# Side-chain changes in a minibinder against a cyanobacterial WGR domain-containing protein

A tryptophan on a β-strand, with a histidine and several charged side chains nearby, was the most distinctive residue of this site. The target was a WGR domain-containing protein from Cyanophyceae, possibly a single domain of it, and the binder was a helical miniprotein of 79 residues. All structures and binding effects described here were computed, and however believable they seem, none was measured.

Target sequence: MGRIAYQFKLWKSAEWRRGERVYWCEVKQDLFGSWVVLRHWRGVKSGKWGMKETVCESYADAETLFEVVAKRREKRNYVRVEG

Starting binder: NEDEEILILIHILSYLIMRAKSPKIKKIILELLQEVFEENGKYKFAKKVKKEINNSDPSDYMRIFIEIKREFLKEVKKR

Predicted structure:
């Protein structure tokens, strides 16, 4: 905690929906300060949550991945409802 | 500042809820989030957590956490 600087101003997220399908993506730091892209989604029938965390070398790399995720959601006909 | 301390506590809780396997444990973590907000004077957010716990199916506890964390971060970033 004392050594780790959390740059909360740079943290961001977005949410996409397609019918009952929901997809969230966050750019943030993990507990150790490493930049990560955290993806969450909820399936239609199961109610189960999926999650994937990708550790990135930098904020710039995380933001690039976030934009890839965003474009992929748009290609799959998701509508951005937050972020 | 106080908001940054709250965010650190929420970040720790976020780590825990992602690893909690049962809805009972996820609920406990949401209740801890409510207490963090209450202890730090964030009564609007505390009431929202309480309302969502009471009105939602346990399968939604992860979504509730994600949404409330997002809303609080937005407010912190406005300042």
């Amino acid at each position: 905690m004392g050594r780790i600087a959390y740059q909360f101003k740079l943290w961001k997220s977005a949410e996409w929906r397609r019918g009952e399908r929901v997809y969230w993506c966050e750019v943030k730091q993990d507990l150790f300060g490493s930049w990560v892209v955290l993806r969450h989604w909820r399936g239609v029938k199961s109610g189960k949550w999926g999650m994937k965390e990708t550790v990135c070398e930098s904020y710039a790399d995380a933001e690039t991945l976030f934009e890839v995720v965003a474009k992929r959601r748009e290609k799959r006909n998701y509508v951005r409802v937050e972020g | 500042n106080e908001d940054e301390e709250i965010l650190i506590l929420i970040h720790i809780l976020s780590y825990l809820i992602m690893r909690a396997k049962s809805p009972k444990i996820k609920k406990i973590i949401l209740e801890l989030l409510q207490e963090v907000f209450e202890e730090n004077g964030k009564y609007k957010f505390a009431k929202k957590v309480k309302k969502e716990i009471n009105n939602s199916d346990p399968s939604d506890y992860m979504r509730i956490f994600i949404e409330i964390k997002r809303e609080f971060l937005k407010e912190v970033k406005k300042r």

The binder met the target with two helices. Helix 4 lay over that tryptophan, W24, and the target's H40 and W49, and made salt bridges to its E15, R17, E26, R42 and E82. Helix 1 ran from the target's Y6 and F8 past L31 to L38 and M51. Each mutant was compared with the parent sequence, meaning the best design up to that point.

1. E39K ranked about level with the parent sequence and was not kept. This binder position, in helix 2, had no lasting contact with the target as either glutamate or lysine, which probably explains why reversing its charge mattered little. Elsewhere, binder S59 lost its hydrogen bond to target R42 at no evident cost.

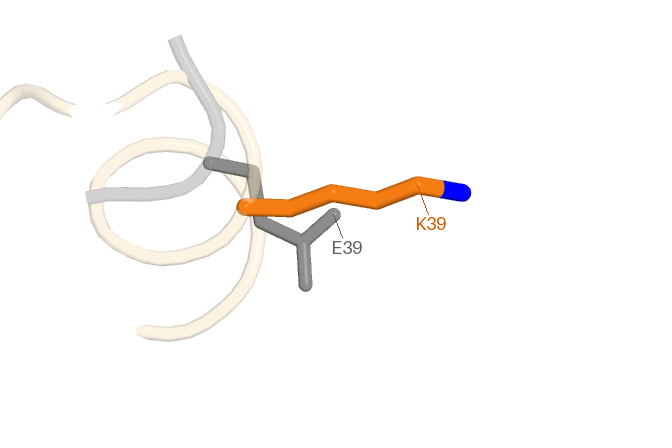
E39K is shown with the old side chain in gray and the new in orange; target residues, blue in close-ups, are too distant to appear here. In every panel, a dashed line is a polar contact in that particular model; only those that persist from model to model count as bonds in the text.

2. E4P with E67D scored below the parent sequence. In the parent, binder E4 in helix 1 rested against target F8, while binder E67 in helix 4 formed a salt bridge with target R17, near the like charge of target E15. The mutant could not be placed reliably on the target. Proline may have disturbed the helix, or the shorter aspartate may have fallen short of R17, but neither change was tested alone.

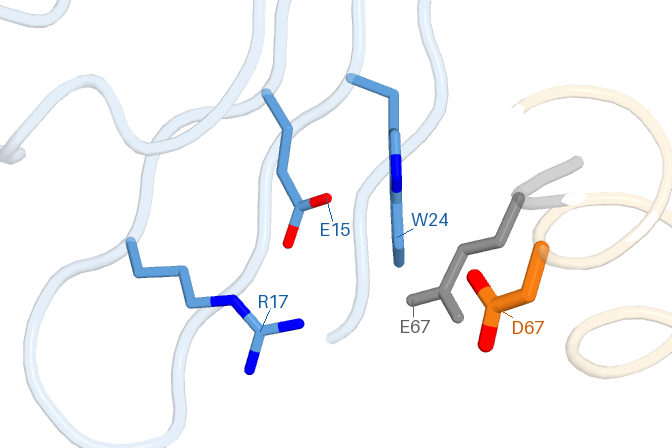
The E67D change is shown with target E15, R17 and W24.

3. M18E left the ranking essentially unchanged. The methionine, in binder helix 1, had lain against target L38, H40 and M51. Glutamate instead formed a salt bridge with target K28 while approaching the negative target E53, and binder M62 lost contact with target W49. The new ion pair may have roughly repaid the lost packing.

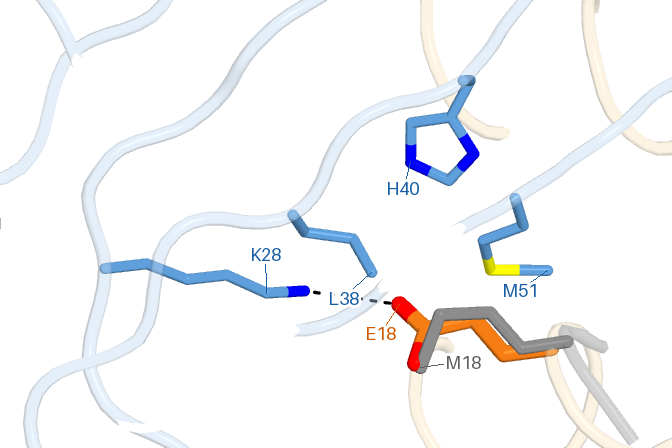
M18E appears among target K28, L38, H40 and M51.

4. The I8A mutant ranked worse than the parent sequence. The isoleucine in binder helix 1 had leaned on target Y6, and with alanine there was no dependable model of the complex. A lone methyl group was probably too small to cover the aromatic ring.

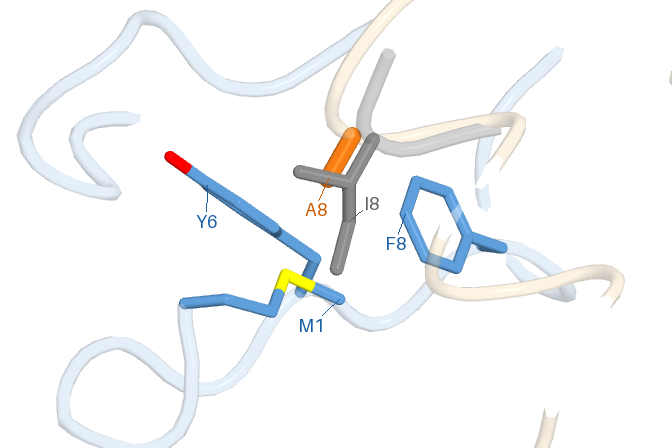
I8A is drawn beside target M1, Y6 and F8.

5. S59A and I66H together scored on a par with the parent sequence. In binder helix 4, S59 had hydrogen-bonded to target R42 and, through its backbone, to target W49, whereas alanine only grazed target G47 and W49. Histidine at position 66 met target W24 and H40 as isoleucine had, and binder R70 gained contact with W24. The changes may each have been neutral or may have offset one another, and neither was retained.

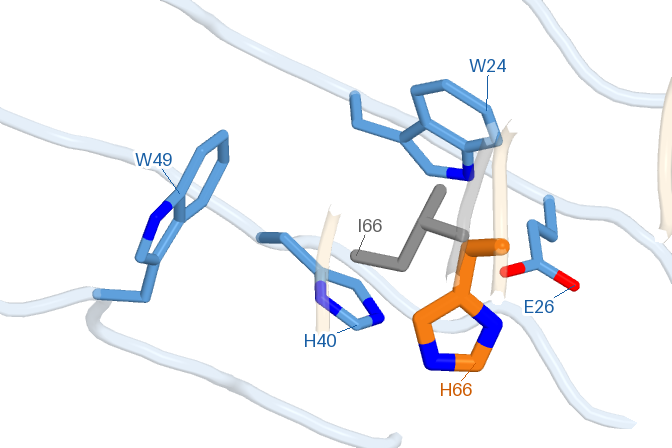
The I66H change is shown with target W24, E26, H40 and W49.

6. R63M ranked better, and this mutant became the parent sequence. The arginine in binder helix 4 had lain against target W24 and W49, with its positive charge close to target R42. Methionine kept the W49 contact and touched target V22 in place of W24. The likely benefit was relief from charge repulsion, achieved with a long, flexible side chain suited to a largely nonpolar patch.

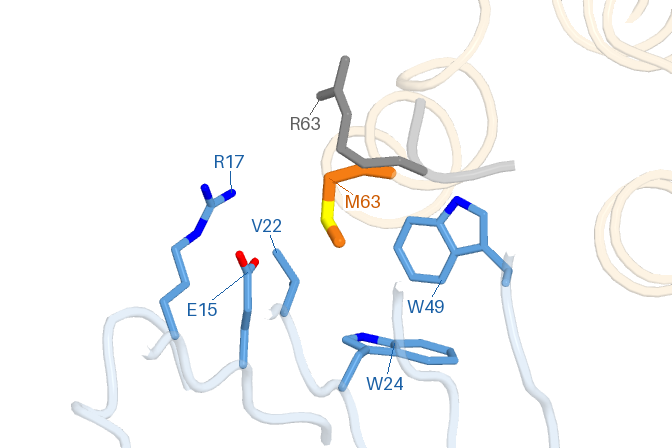
R63M appears with target E15, R17, V22, W24 and W49.

7. R79I made no appreciable difference to the ranking. The binder's last residue, in a loop, had no persistent target contact as arginine and only brushed target K9 as isoleucine. Binder E67 also picked up contact with target W24. The terminus seemed too peripheral to gain from a hydrophobic side chain, and arginine stayed.

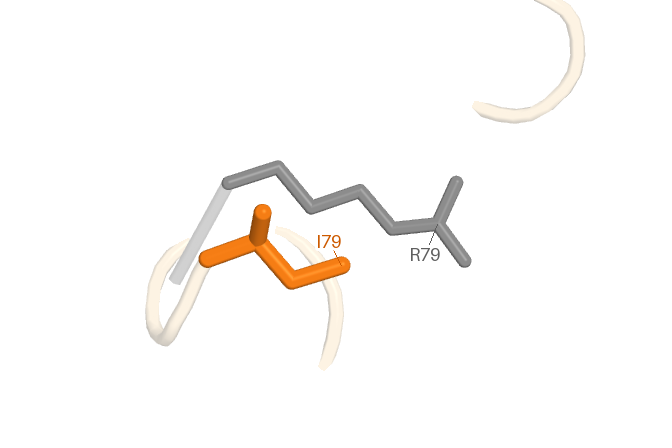
R79I is shown with no target residue near enough to be drawn.

8. I66L scored far above the parent sequence and was carried forward. In this parent, the isoleucine in binder helix 4 touched only target W24, while leucine reached both W24 and target H40. Binder M62 lost its contact with target W49. Leucine branches farther from the backbone and is more at home in a helix, so it may have fitted the two rings with less strain. Reaching H40 was probably not the whole explanation, since isoleucine had also done so in the starting design.

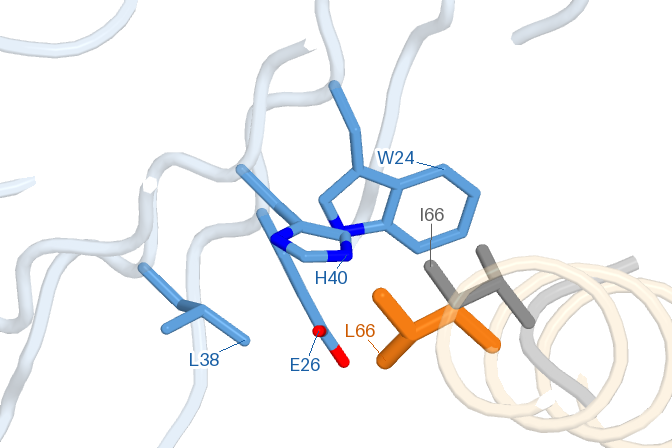
I66L is drawn with target W24, E26, L38 and H40.

9. I12V with E67R ranked better, and both changes entered the parent sequence. Binder position 12, in helix 1, made only glancing contact with target L31 before and after. At binder position 67 the charge relationships were exchanged: glutamate had paired with target R17 and sat near target E15, while arginine paired with E15 and sat near R17. Elsewhere, binder M63 gained contact with target V22 and H40, binder S59 traded its backbone bond to target W49 for a hydrogen bond to target R42, and binder H11 drew away from target D30 and L31. Arginine may have seated helix 4 more favorably, but its share could not be separated from that of valine.

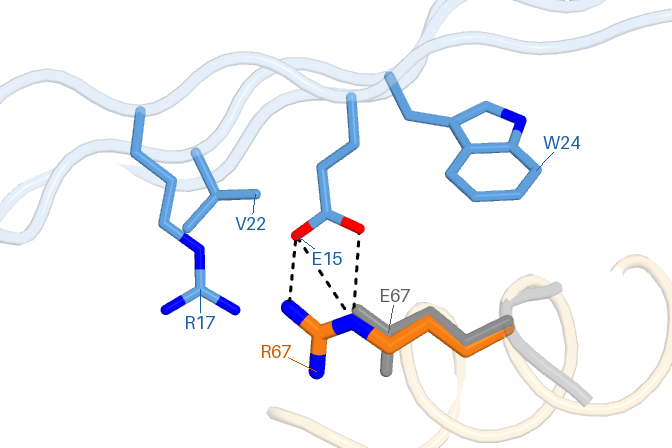
The E67R change is shown with target E15, R17, V22 and W24.

10. R70K scored much the same as the parent sequence. The arginine in binder helix 4 had formed a salt bridge with target E15 and lain against target W24 and E82. Lysine stayed on W24 and hydrogen-bonded to target S13 and to the backbone of target S13 and G83. Binder K74 lost its salt bridge to E82, and binder M63 gained contact with E15. One set of polar contacts apparently stood in for another, and arginine remained.

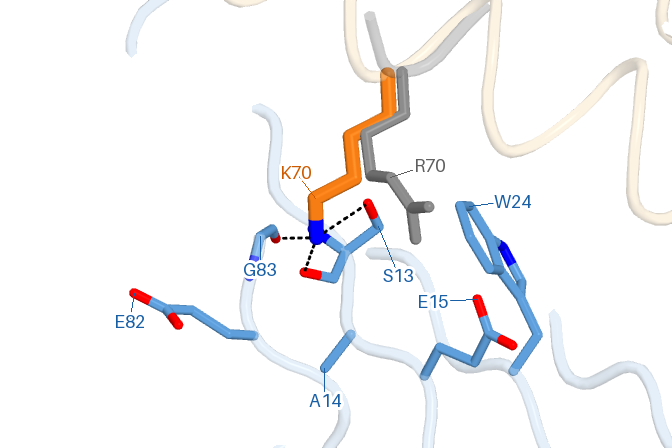
R70K appears among target S13, A14, E15, W24, E82 and G83.

11. With I8V, the ranking held steady and the parent sequence stood. Valine in binder helix 1 preserved the contact that isoleucine made with target Y6. Set beside the earlier alanine result, this suggested that the position needed some hydrophobic bulk but could spare one carbon.

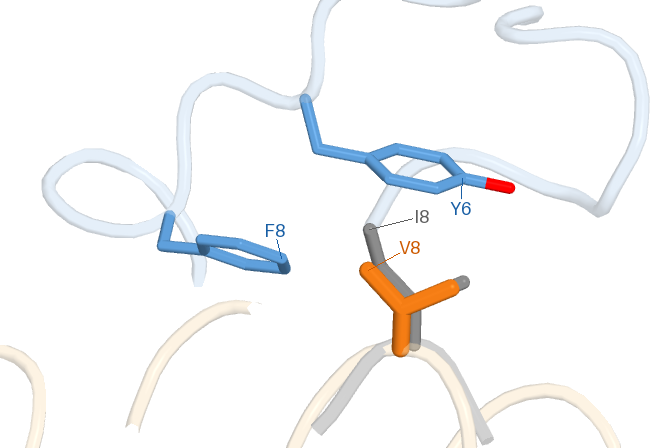
I8V is drawn beside target Y6 and F8.

12. M18S ranked worse than the parent sequence. Binder M18 had covered target L38 and M51, and serine replaced this packing with a hydrogen bond to target H40. Along helix 1, binder Y15 lost its contacts with target D30 and E53, including a hydrogen bond to E53, while binder H11 gained contacts with target D30 and L31. Glutamate had been tolerated here in an earlier parent, so the short reach of serine was a likelier cause than polarity alone.

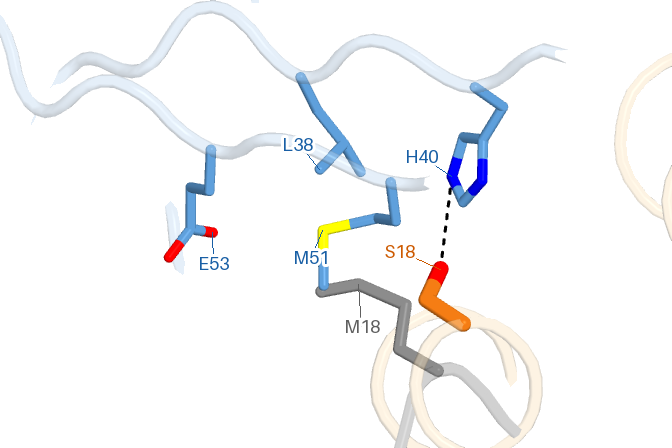
M18S is shown with target L38, H40, M51 and E53.

13. The K26R mutant scored below the parent sequence. Lysine in binder helix 2 had no stable contact with the target, and arginine merely skimmed target W49. In helix 1, binder H11 shifted from target K28 toward target D30 and L31, and binder Y15 lost its contact with D30 and its hydrogen bond to target E53. The local contacts did not explain why so conservative a change was unfavorable.

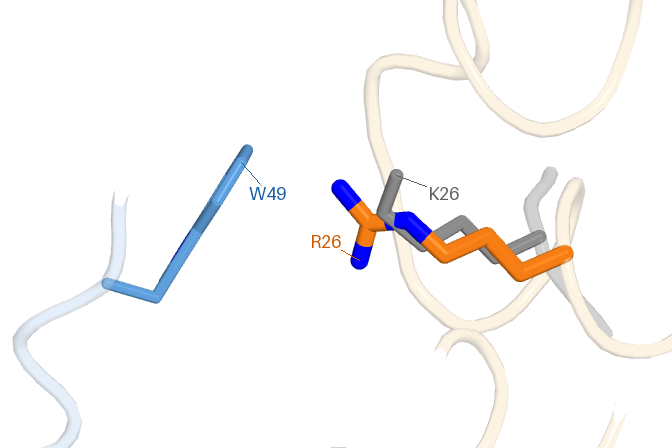
K26R appears beside target W49.

14. L66I ranked worse, so leucine stayed. This reversal in binder helix 4 agreed in direction with the earlier result, although both residues touched target W24 and H40. With isoleucine, binder S59, M62 and M63 lost their contacts with target R42, M51 and V22, respectively. Binder I8 and M63 gained contacts with target F8 and W49, and binder R70 gained a salt bridge to target E82. The shape of the side chain, and its effect on how the helix sat, thus seemed to matter more than which residues it reached.

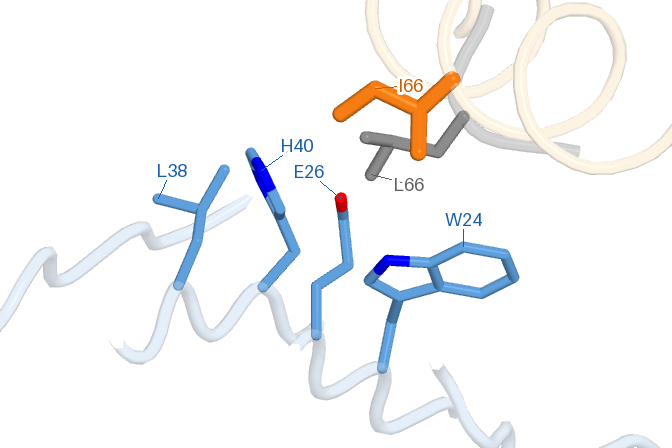
L66I is drawn with target W24, E26, L38 and H40.

15. R70Q roughly tied with the parent sequence and was not adopted. Glutamine in binder helix 4 gave up the salt bridge to target E15 and the contact with target E82, but stayed against target W24 and hydrogen-bonded to target S13. Binder H11 also gained contact with target L31. Together with the lysine result, this implied that a long polar side chain was enough here, with or without a positive charge.

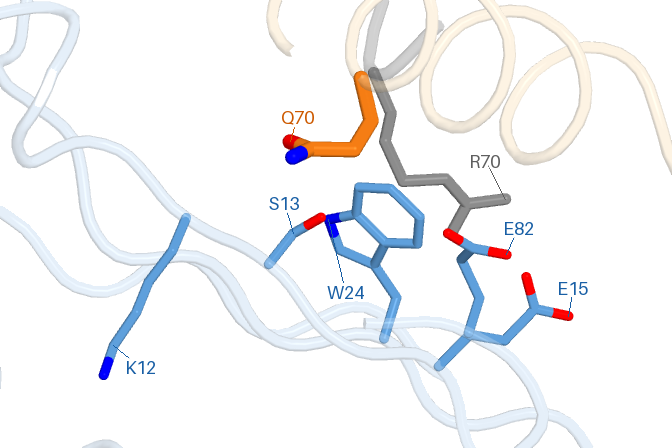
R70Q appears among target K12, S13, E15, W24 and E82.

16. L7Q combined with M63A scored far below the parent sequence. Binder L7 in helix 1 had rested on target F8, and binder M63 in helix 4 had covered target V22, W24 and H40. No trustworthy arrangement of the mutant complex emerged. Removing nonpolar packing from both helices at once was the probable cause, though the cost of each change remained unknown.

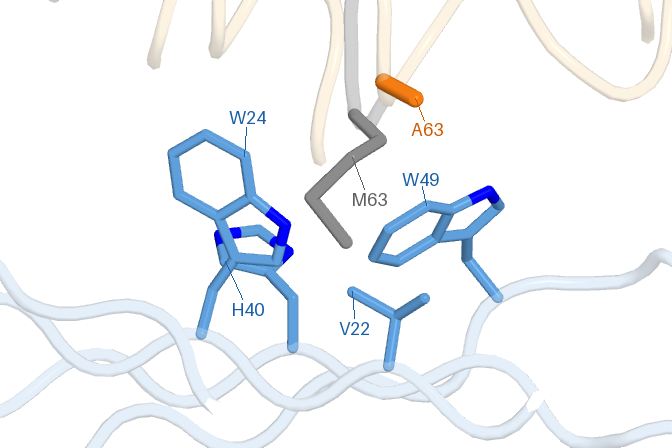
The M63A change is shown with target V22, W24, H40 and W49.

The best design overall was mutant 9, which carried I12V, R63M, I66L and E67R. It ranked far better than the starting binder, and its interface was predicted with confidence.

Final binder: NEDEEILILIHVLSYLIMRAKSPKIKKIILELLQEVFEENGKYKFAKKVKKEINNSDPSDYMMIFLRIKREFLKEVKKR

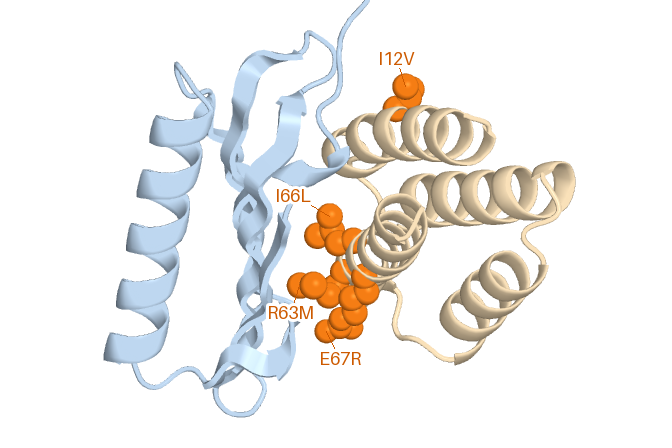
The whole final complex is shown with the target in pale blue, the binder in pale orange and the side chains that differ from the start as orange spheres.

The predictions favored a nonpolar center on binder helix 4, laid over target V22, W24 and H40. The clearest preferences were leucine over isoleucine at binder position 66 and methionine over arginine at 63. Around this center, binder D60, R67, K69 and K74 paired with target R42, E15, E26 and E82, respectively, though R67 was favored only in company with V12 and the others were never varied. Binder position 70 accepted arginine, lysine or glutamine, each lying against target W24.

On binder helix 1, the predictions favored isoleucine or valine at position 8 against target Y6, and a long side chain at 18, where methionine covered target L38 and M51. The best design also kept binder L7 on target F8, with the untested binder H11 and Y15 supplying packing and hydrogen bonds. The changes to avoid were small residues at binder positions 8 and 18, arginine at 26 or 63, isoleucine at 66, and the pairs E4P with E67D and L7Q with M63A.